User: How can a nanobody satisfy an exposed strand edge, which needs hydrogen bonds, while covering the greasy patch beside it? The target is UPF0235 protein ENW98_07385 from Chloroflexota.

Target: MLYGRPSVRMHTQIMVQVQPNASRDEVKGFQDGILRVRIAAPPVEGKANKRLIEFLSEVLHVPKTRITLKKGLSSKRKSVTIEGLTMAEISERVNSI

Starting nanobody: QVQLVETGGGSVQAGDSLTLSCAASERLTNLNVTGWYRQVPGKEREPVAALFPAFNATNYADSVEGRFTISRDNAKNTMYLRMSSLKPEDTAVYYCAAGFLLNHRLTYDYWGQGTQVTVSS

The predicted pose of the binder on its target:
Amino acid sequence: MLYGRPSVRMHTQIMVQVQPNASRDEVKGFQDGILRVRIAAPPVEGKANKRLIEFLSEVLHVPKTRITLKKGLSSKRKSVTIEGLTMAEISERVNSI
Amino acid sequence: QVQLVETGGGSVQAGDSLTLSCAASERLTNLNVTGWYRQVPGKEREPVAALFPAFNATNYADSVEGRFTISRDNAKNTMYLRMSSLKPEDTAVYYCAAGFLLNHRLTYDYWGQGTQVTVSS
């Protein structure tokens, strides 16, 4: 049972590891605290990043404008902020695919 | 059974910083979520921040994002809430809590007694 149903909007920061140049977009799940994702886009970071945001928007059912990647991270590992979802909601939506 | 004790509350001016501490009677590494709630008299407790070590993830209320930072020191068995750029709206009793995220459900099984934070304009 959740204590105190929130009327407060929350946002969540997670770590995502991206494998570009995949045959399809796919969530592999959380492993060692990192969400592993395959992206069907070239390993040109700008294109893969754009598709990552689009794919996460589809998976999490949130607008792309609520997903932010931290500037300056490596080509594969991203810090991602999702506005309007708690960690519990993210965990649920990732596992429902 | 986990006992949590908050310290570090007090009275400050708007714009000041304050760090709250929460000492646990047992290892925090045995719990997969720790967090902070706050309560204004006459209102329900509301979430402020949470830390999910198994997911390398943090949650923050939109009203505190960019100003508050949750952390923990496993060696000292203590979690923290660093609060900066404090506003009068942050005035509340702050509670630390610990529990579990299991089967995509978040529960907080252990709560501290609370510490008062008062921010004057």
């Amino acid at each position: 049972m959740l204590y105190g149903r929130p009327s407060v909007r929350m946002h969540t920061q997670i770590m995502v590891q991206v494998q570009p140049n995949a045959s399809r977009d796919e969530v592999k799940g959380f492993q060692d605290g990192i969400l592993r994702v395959r992206i069907a886009a070239p390993p040109v970071e700008g294109k893969a990043n754009k598709r990552l945001i689009e794919f996460l928007s589809e998976v999490l059912h949130v607008p792309k404008t609520r997903i932010t990647l931290k500037k300056g991270l490596s080509s594969k590992r991203k810090s991602v902020t999702i506005e309007g979802l708690t960690m519990a909601e993210i965990s649920e939506r990732v596992n429902s695919i | 059974q986990v006992q949590l004790v908050e310290t570090g509350g007090g009275s400050v001016q708007a714009g000041d910083s304050l760090t709250l501490s929460c000492a646990a009677s047992e290892r925090l590494t045995n719990l997969n979520v720790t967090g902070w709630y706050r309560q204004v008299p006459g209102k329900e407790r509301e979430p402020v921040a949470a830390l999910f070590p198994a997911f390398n993830a943090t949650n923050y209320a939109d009203s505190v994002e960019g100003r508050f930072t949750i952390s923990r020191d496993n060696a000292k068995n203590t979690m923290y809430l660093r609060m900066s750029s404090l506003k009068p709206e942050d005035t509340a009793v702050y509670y630390c809590a610990a529990g579990f995220l299991l089967n995509h459900r978040l529960t907080y099984d252990y709560w501290g007694q609370g510490t008062q934070v008062t921010v004057s304009s």

Expert: Every structure and binding outcome here is a computed prediction, with nothing measured experimentally. Numbering is sequential along each chain. Binder residues 58 to 62 pair with the target strand from R9 to Q13, while CDR2 and CDR3 surround M87 on a target helix.

User: The first trial mutates binder F to N at position 52 and L to A at position 101. Both originally touch target M87, and L101 also meets A88. What happens?

Expert: Predicted binding is far weaker, and the binder cannot be placed reliably. Losing hydrophobic cover over M87 is the likely cause, though neither mutation is isolated.

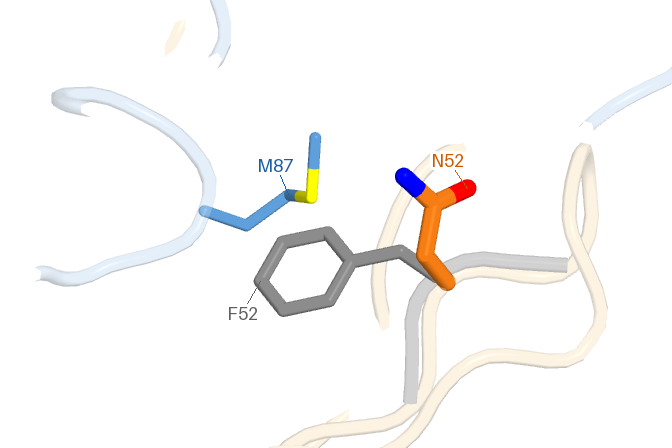
F to N at position 52, overlaid on the earlier pose, with the old side chain gray, the new orange and target M87 blue. Here and below, any dashes link polar atoms that lie close in one sampled model; the text goes by what most predictions agree on, which may be fewer bonds.

User: What about T to E at position 58 with H to Y at position 104? T58 pairs with target Q13; H104 lies against S91, E92 and N95, hydrogen bonding to S91 and N95.

Expert: Computed binding holds steady, and neither is kept. The backbone pairing survives, and tyrosine retains the packing and the N95 bond, apparently substituting one polar ring for another.

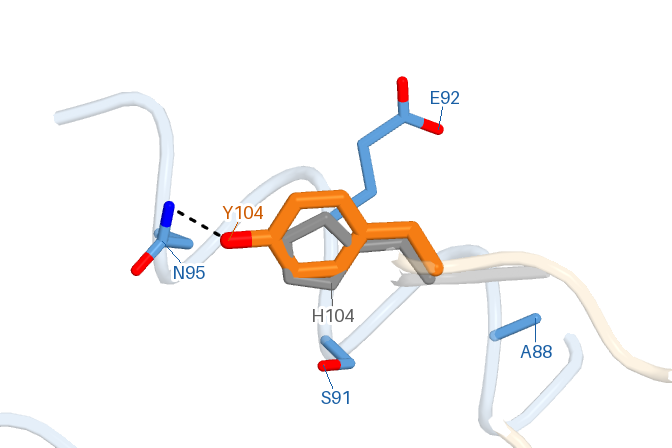
H to Y at position 104, beside target A88, S91, E92 and N95.

User: Binder F55 rests on target F30 and M87. What does F to E at position 55 do?

Expert: Predicted binding is weaker. Glutamate reaches both residues, but its charge probably suits them poorly. Binder N56 also loses its hydrogen bonds to the target backbone.

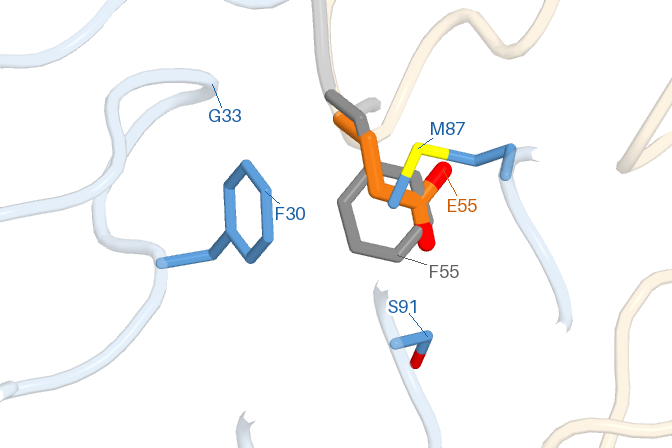
F to E at position 55, near target F30 and M87.

User: And F to V at position 52, against target M87?

Expert: Computed binding goes down sharply, leaving no dependable pose. Valine is nonpolar too, so size or shape seems to matter.

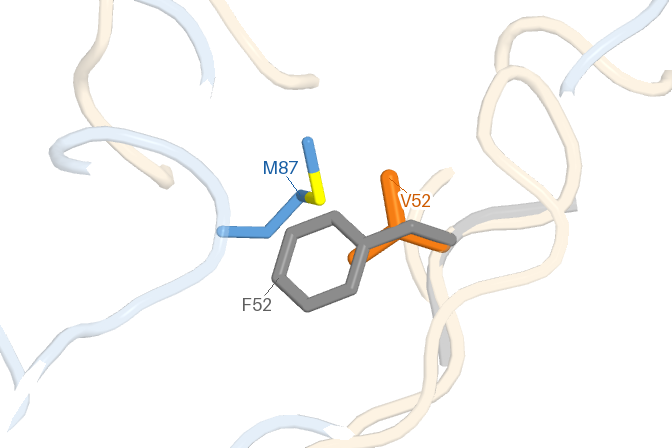
F to V at position 52, with target M87.

User: Binder N59 touches target M10 and hydrogen bonds to T12. How does N to T at position 59 fare?

Expert: Predicted binding is stronger, making this the best design so far. Both contacts persist, although binder A54 loses its backbone bond to target G33. A compact hydroxyl side chain may fit the strand better than an amide.

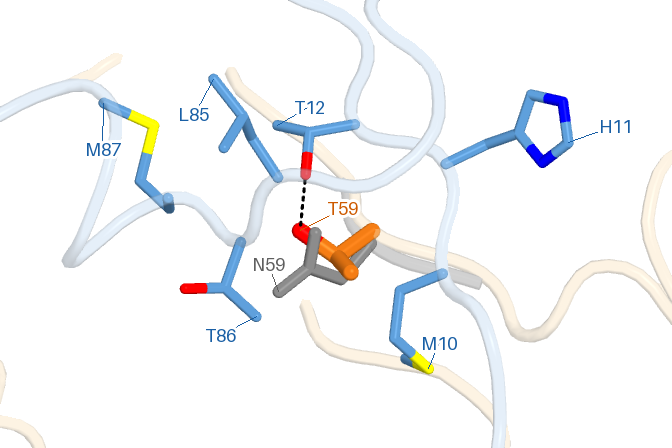
N to T at position 59, near target M10, H11 and T12.

User: With T59 in place, what about F to V at position 55, over target F30 and M87?

Expert: Computed binding is about the same, so F55 stays. Valine touches both residues, suggesting that a ring is optional here.

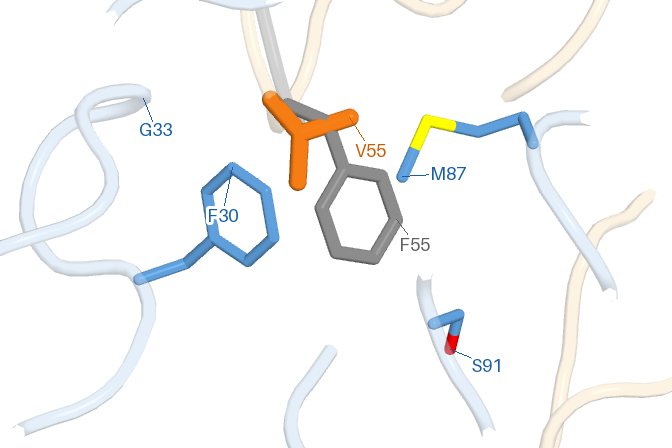
F to V at position 55, beside target F30 and M87.

User: Binder L101 covers target M87 and A88. What follows from L to Y at position 101?

Expert: Predicted binding is much weaker. Tyrosine touches A88 and hydrogen bonds to target S91 but leaves M87, while binder H104 loses target E92. The polar bond probably cannot repay the lost packing.

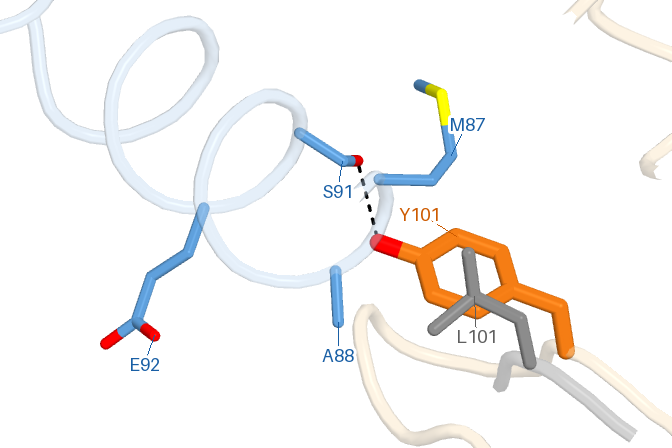
L to Y at position 101, with target M87, A88, S91 and E92.

User: Consider A to I at position 54 plus H to T at position 104. A54 grazes target G33; H104 bonds to S91 and contacts S91, E92 and N95.

Expert: Computed binding goes down. Isoleucine still only brushes G33, and threonine keeps just E92. Reduced helix coverage is a plausible cause, though either mutation could contribute.

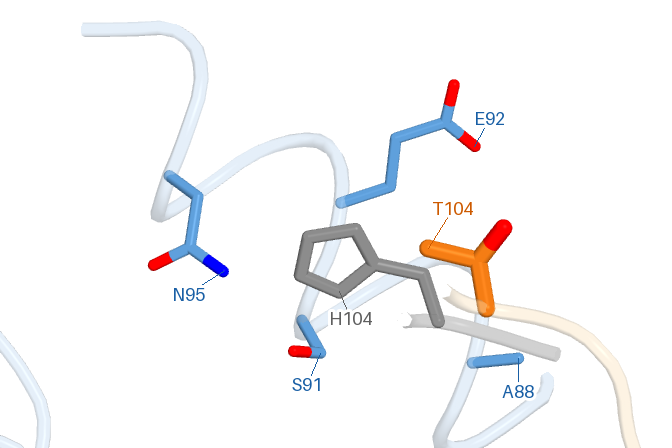
H to T at position 104, near target S91, E92 and N95.

User: What about T to V at position 58 with L to R at position 102? T58 pairs with the backbone of target Q13, and L102 has no lasting contact.

Expert: Computed binding goes up, and both mutations carry forward. Valine keeps the pairing and adds packing against Q13, while arginine finds no consistent partner. Valine's preference for strands may help, but the credit cannot be divided.

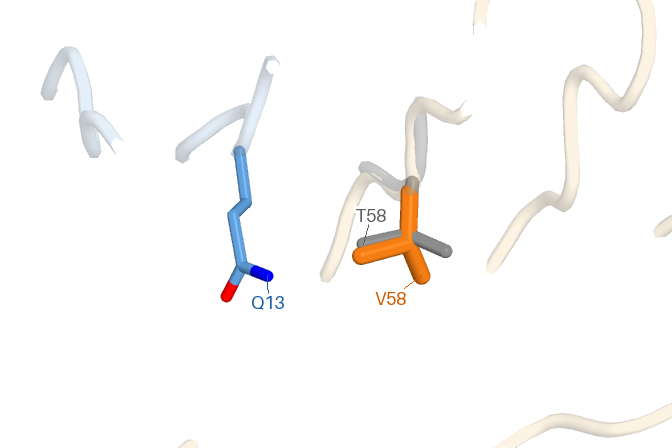
T to V at position 58, beside target Q13.

User: Binder L31, in CDR1, makes no regular contact with the target. Does L to S at position 31 matter?

Expert: Predicted binding is stronger, so S31 joins the best design so far. Binder A54 regains its bond to target G33, and binder A57 meets target I14. Serine itself stays off the interface, so its contacts offer no explanation.

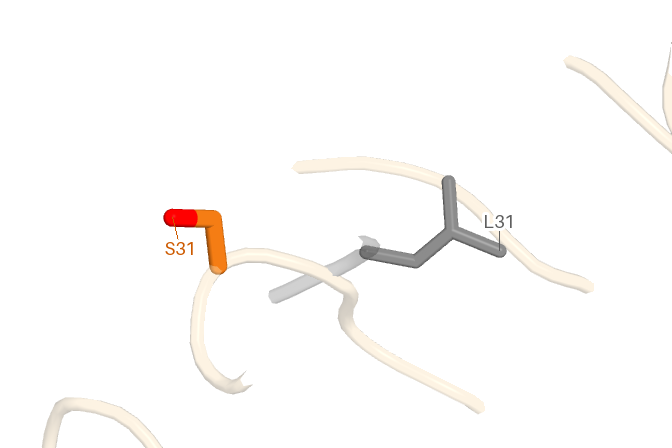
L to S at position 31, with the old binder overlaid on the new pose and no target residue nearby.

User: And T to S at position 59, where threonine touches target M10 and bonds to T12?

Expert: Little changes in computed binding, and T59 remains. Serine keeps the hydrogen bond and leans on T12 instead of M10, consistent with a small hydroxyl side chain being sufficient.

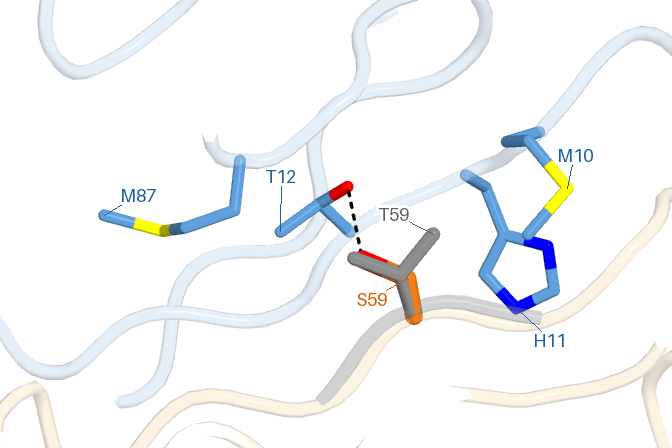
T to S at position 59, near target M10, H11 and T12.

User: How about F to I at position 55, replacing the ring on target F30 and M87?

Expert: Predicted binding is similar, so the mutation is set aside. Isoleucine holds both contacts and adds target I97, perhaps offset by lost hydrogen bonds from binder A54 and N56.

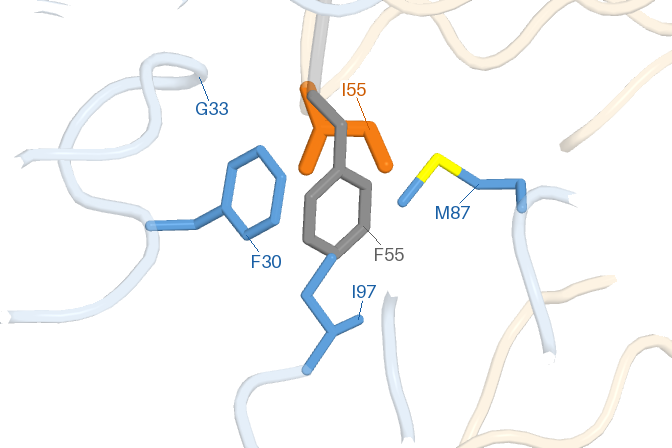
F to I at position 55, with target F30, M87 and I97.

User: Take F to L at position 52 with H to F at position 104. F52 meets target M87; H104 spans S91, E92 and N95, bonding to the side chain and backbone of S91.

Expert: This pair makes predicted binding weaker. Both new residues keep their packing partners, but phenylalanine cannot make the S91 bonds. That loss, leucine's smaller surface, or both may be responsible.

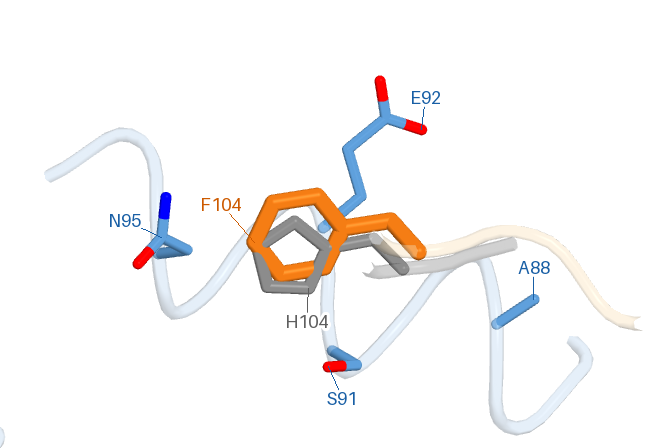
H to F at position 104, beside target S91, E92 and N95.

User: Binder N56 hydrogen bonds to the backbone of target D32 and G33. What does N to L at position 56 do?

Expert: Computed binding stays level, and N56 is retained. Leucine gives up those bonds and settles against target I34, so nonpolar contact may compensate.

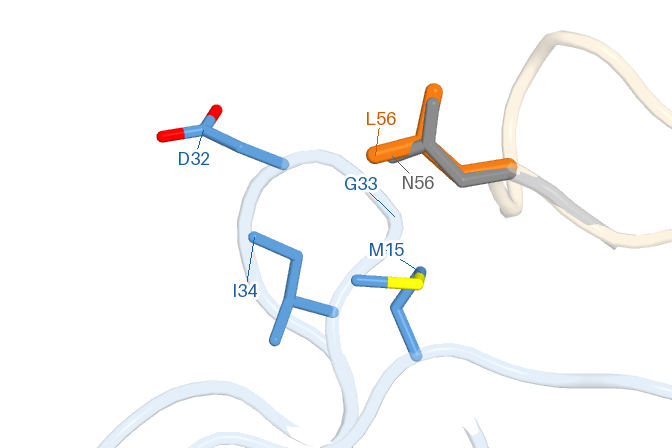
N to L at position 56, near target D32, G33 and I34.

User: What of F to K at position 52, where the ring contacts target M87?

Expert: Predicted binding is far weaker, with no trustworthy placement of the binder. A charged group is probably costly to bury against methionine.

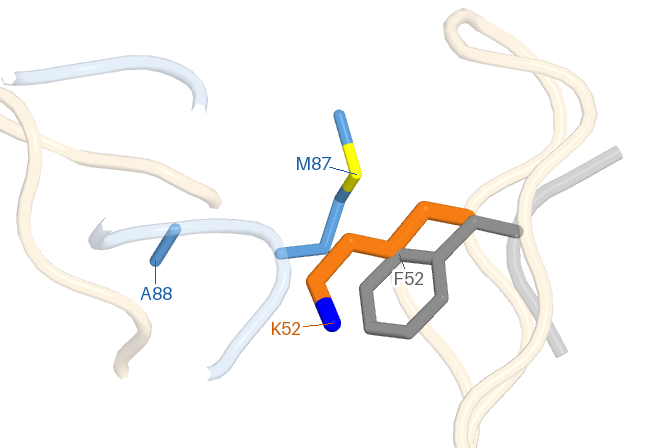
F to K at position 52, with target M87 and A88.

User: Suppose F to G at position 52 accompanies T to S at position 59. F52 touches target M87, and T59 contacts M10 and T12.

Expert: Computed binding goes down steeply. Serine still bonds to T12, but glycine hardly reaches M87, and binder F55 leaves target F30 and M87. Since S59 alone is tolerated, the missing ring is the likely cause.

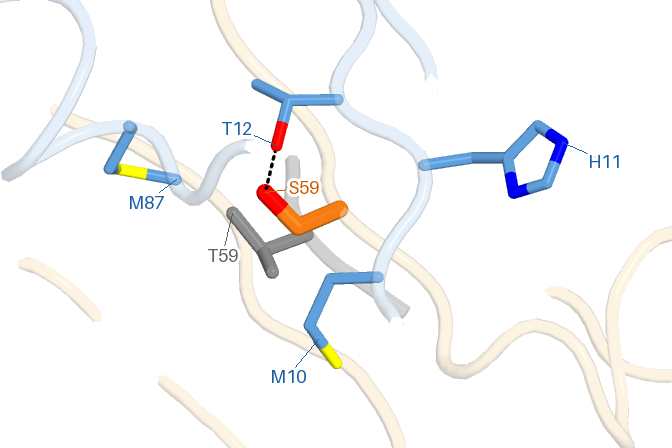
T to S at position 59, beside target M10, T12 and M87.

User: And F to Q at position 55 with T to D at position 59? F55 covers target F30 and M87, while T59 meets M10 and T12.

Expert: Predicted binding is weaker. Glutamine keeps both contacts; aspartate still bonds to T12 but trades M10 for target T86 and M87. Binder N56 loses its hydrogen bonds, and binder L101 leaves M87. Added polarity around the greasy patch may be to blame, with neither mutation isolated.

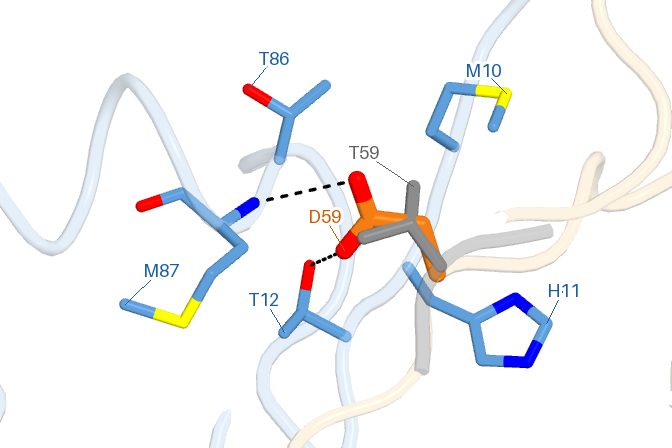
T to D at position 59, near target M10, T12, T86 and M87.

User: What about F to L at position 55, again on target F30 and M87?

Expert: Computed binding is essentially unchanged, and F55 stays. Leucine contacts both, supporting the idea that nonpolar character matters more than shape here.

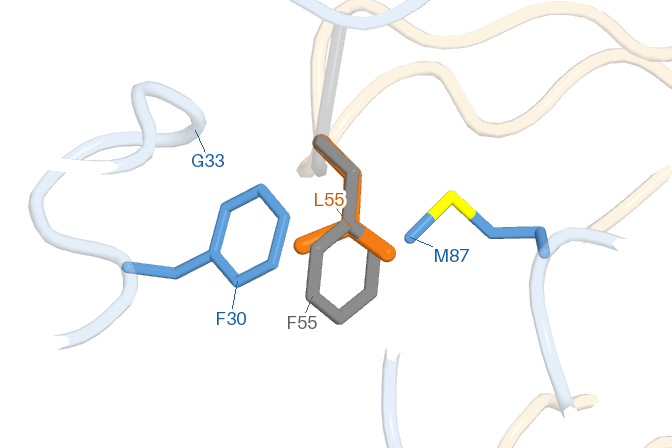
F to L at position 55, with target F30, G33 and M87.

User: Which design comes out best, and what does this target want?

Expert: The best carries L to S at position 31, T to V at position 58, N to T at position 59 and L to R at position 102. Its predicted binding is far stronger than the starting design's, with a confidently modelled interface.

Final nanobody: QVQLVETGGGSVQAGDSLTLSCAASERLTNSNVTGWYRQVPGKEREPVAALFPAFNAVTYADSVEGRFTISRDNAKNTMYLRMSSLKPEDTAVYYCAAGFLRNHRLTYDYWGQGTQVTVSS

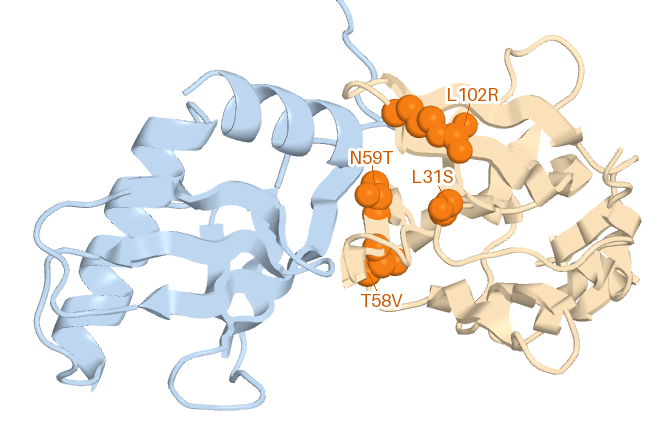
The final complex, with the target pale blue, the binder pale orange and mutated side chains as orange spheres.

The predictions favor hydrophobic cover over target M87, with phenylalanine at binder position 52 and leucine at 101. Position 55 accepts F, V, I or L. Along the paired strand, they favor a small hydroxyl residue at 59 facing target T12, while 58 bonds through its backbone and appears more permissive. At 104, a ring that can hydrogen bond seems to suit the target helix. Binder S31 helps for unclear reasons, and V58 and R102 are supported only as a pair.

The changes to avoid, by these predictions, are small or charged residues at 52, glutamate at 55 and tyrosine at 101. Paired mutations also cast doubt on glutamine at 55, aspartate at 59, and threonine or phenylalanine at 104.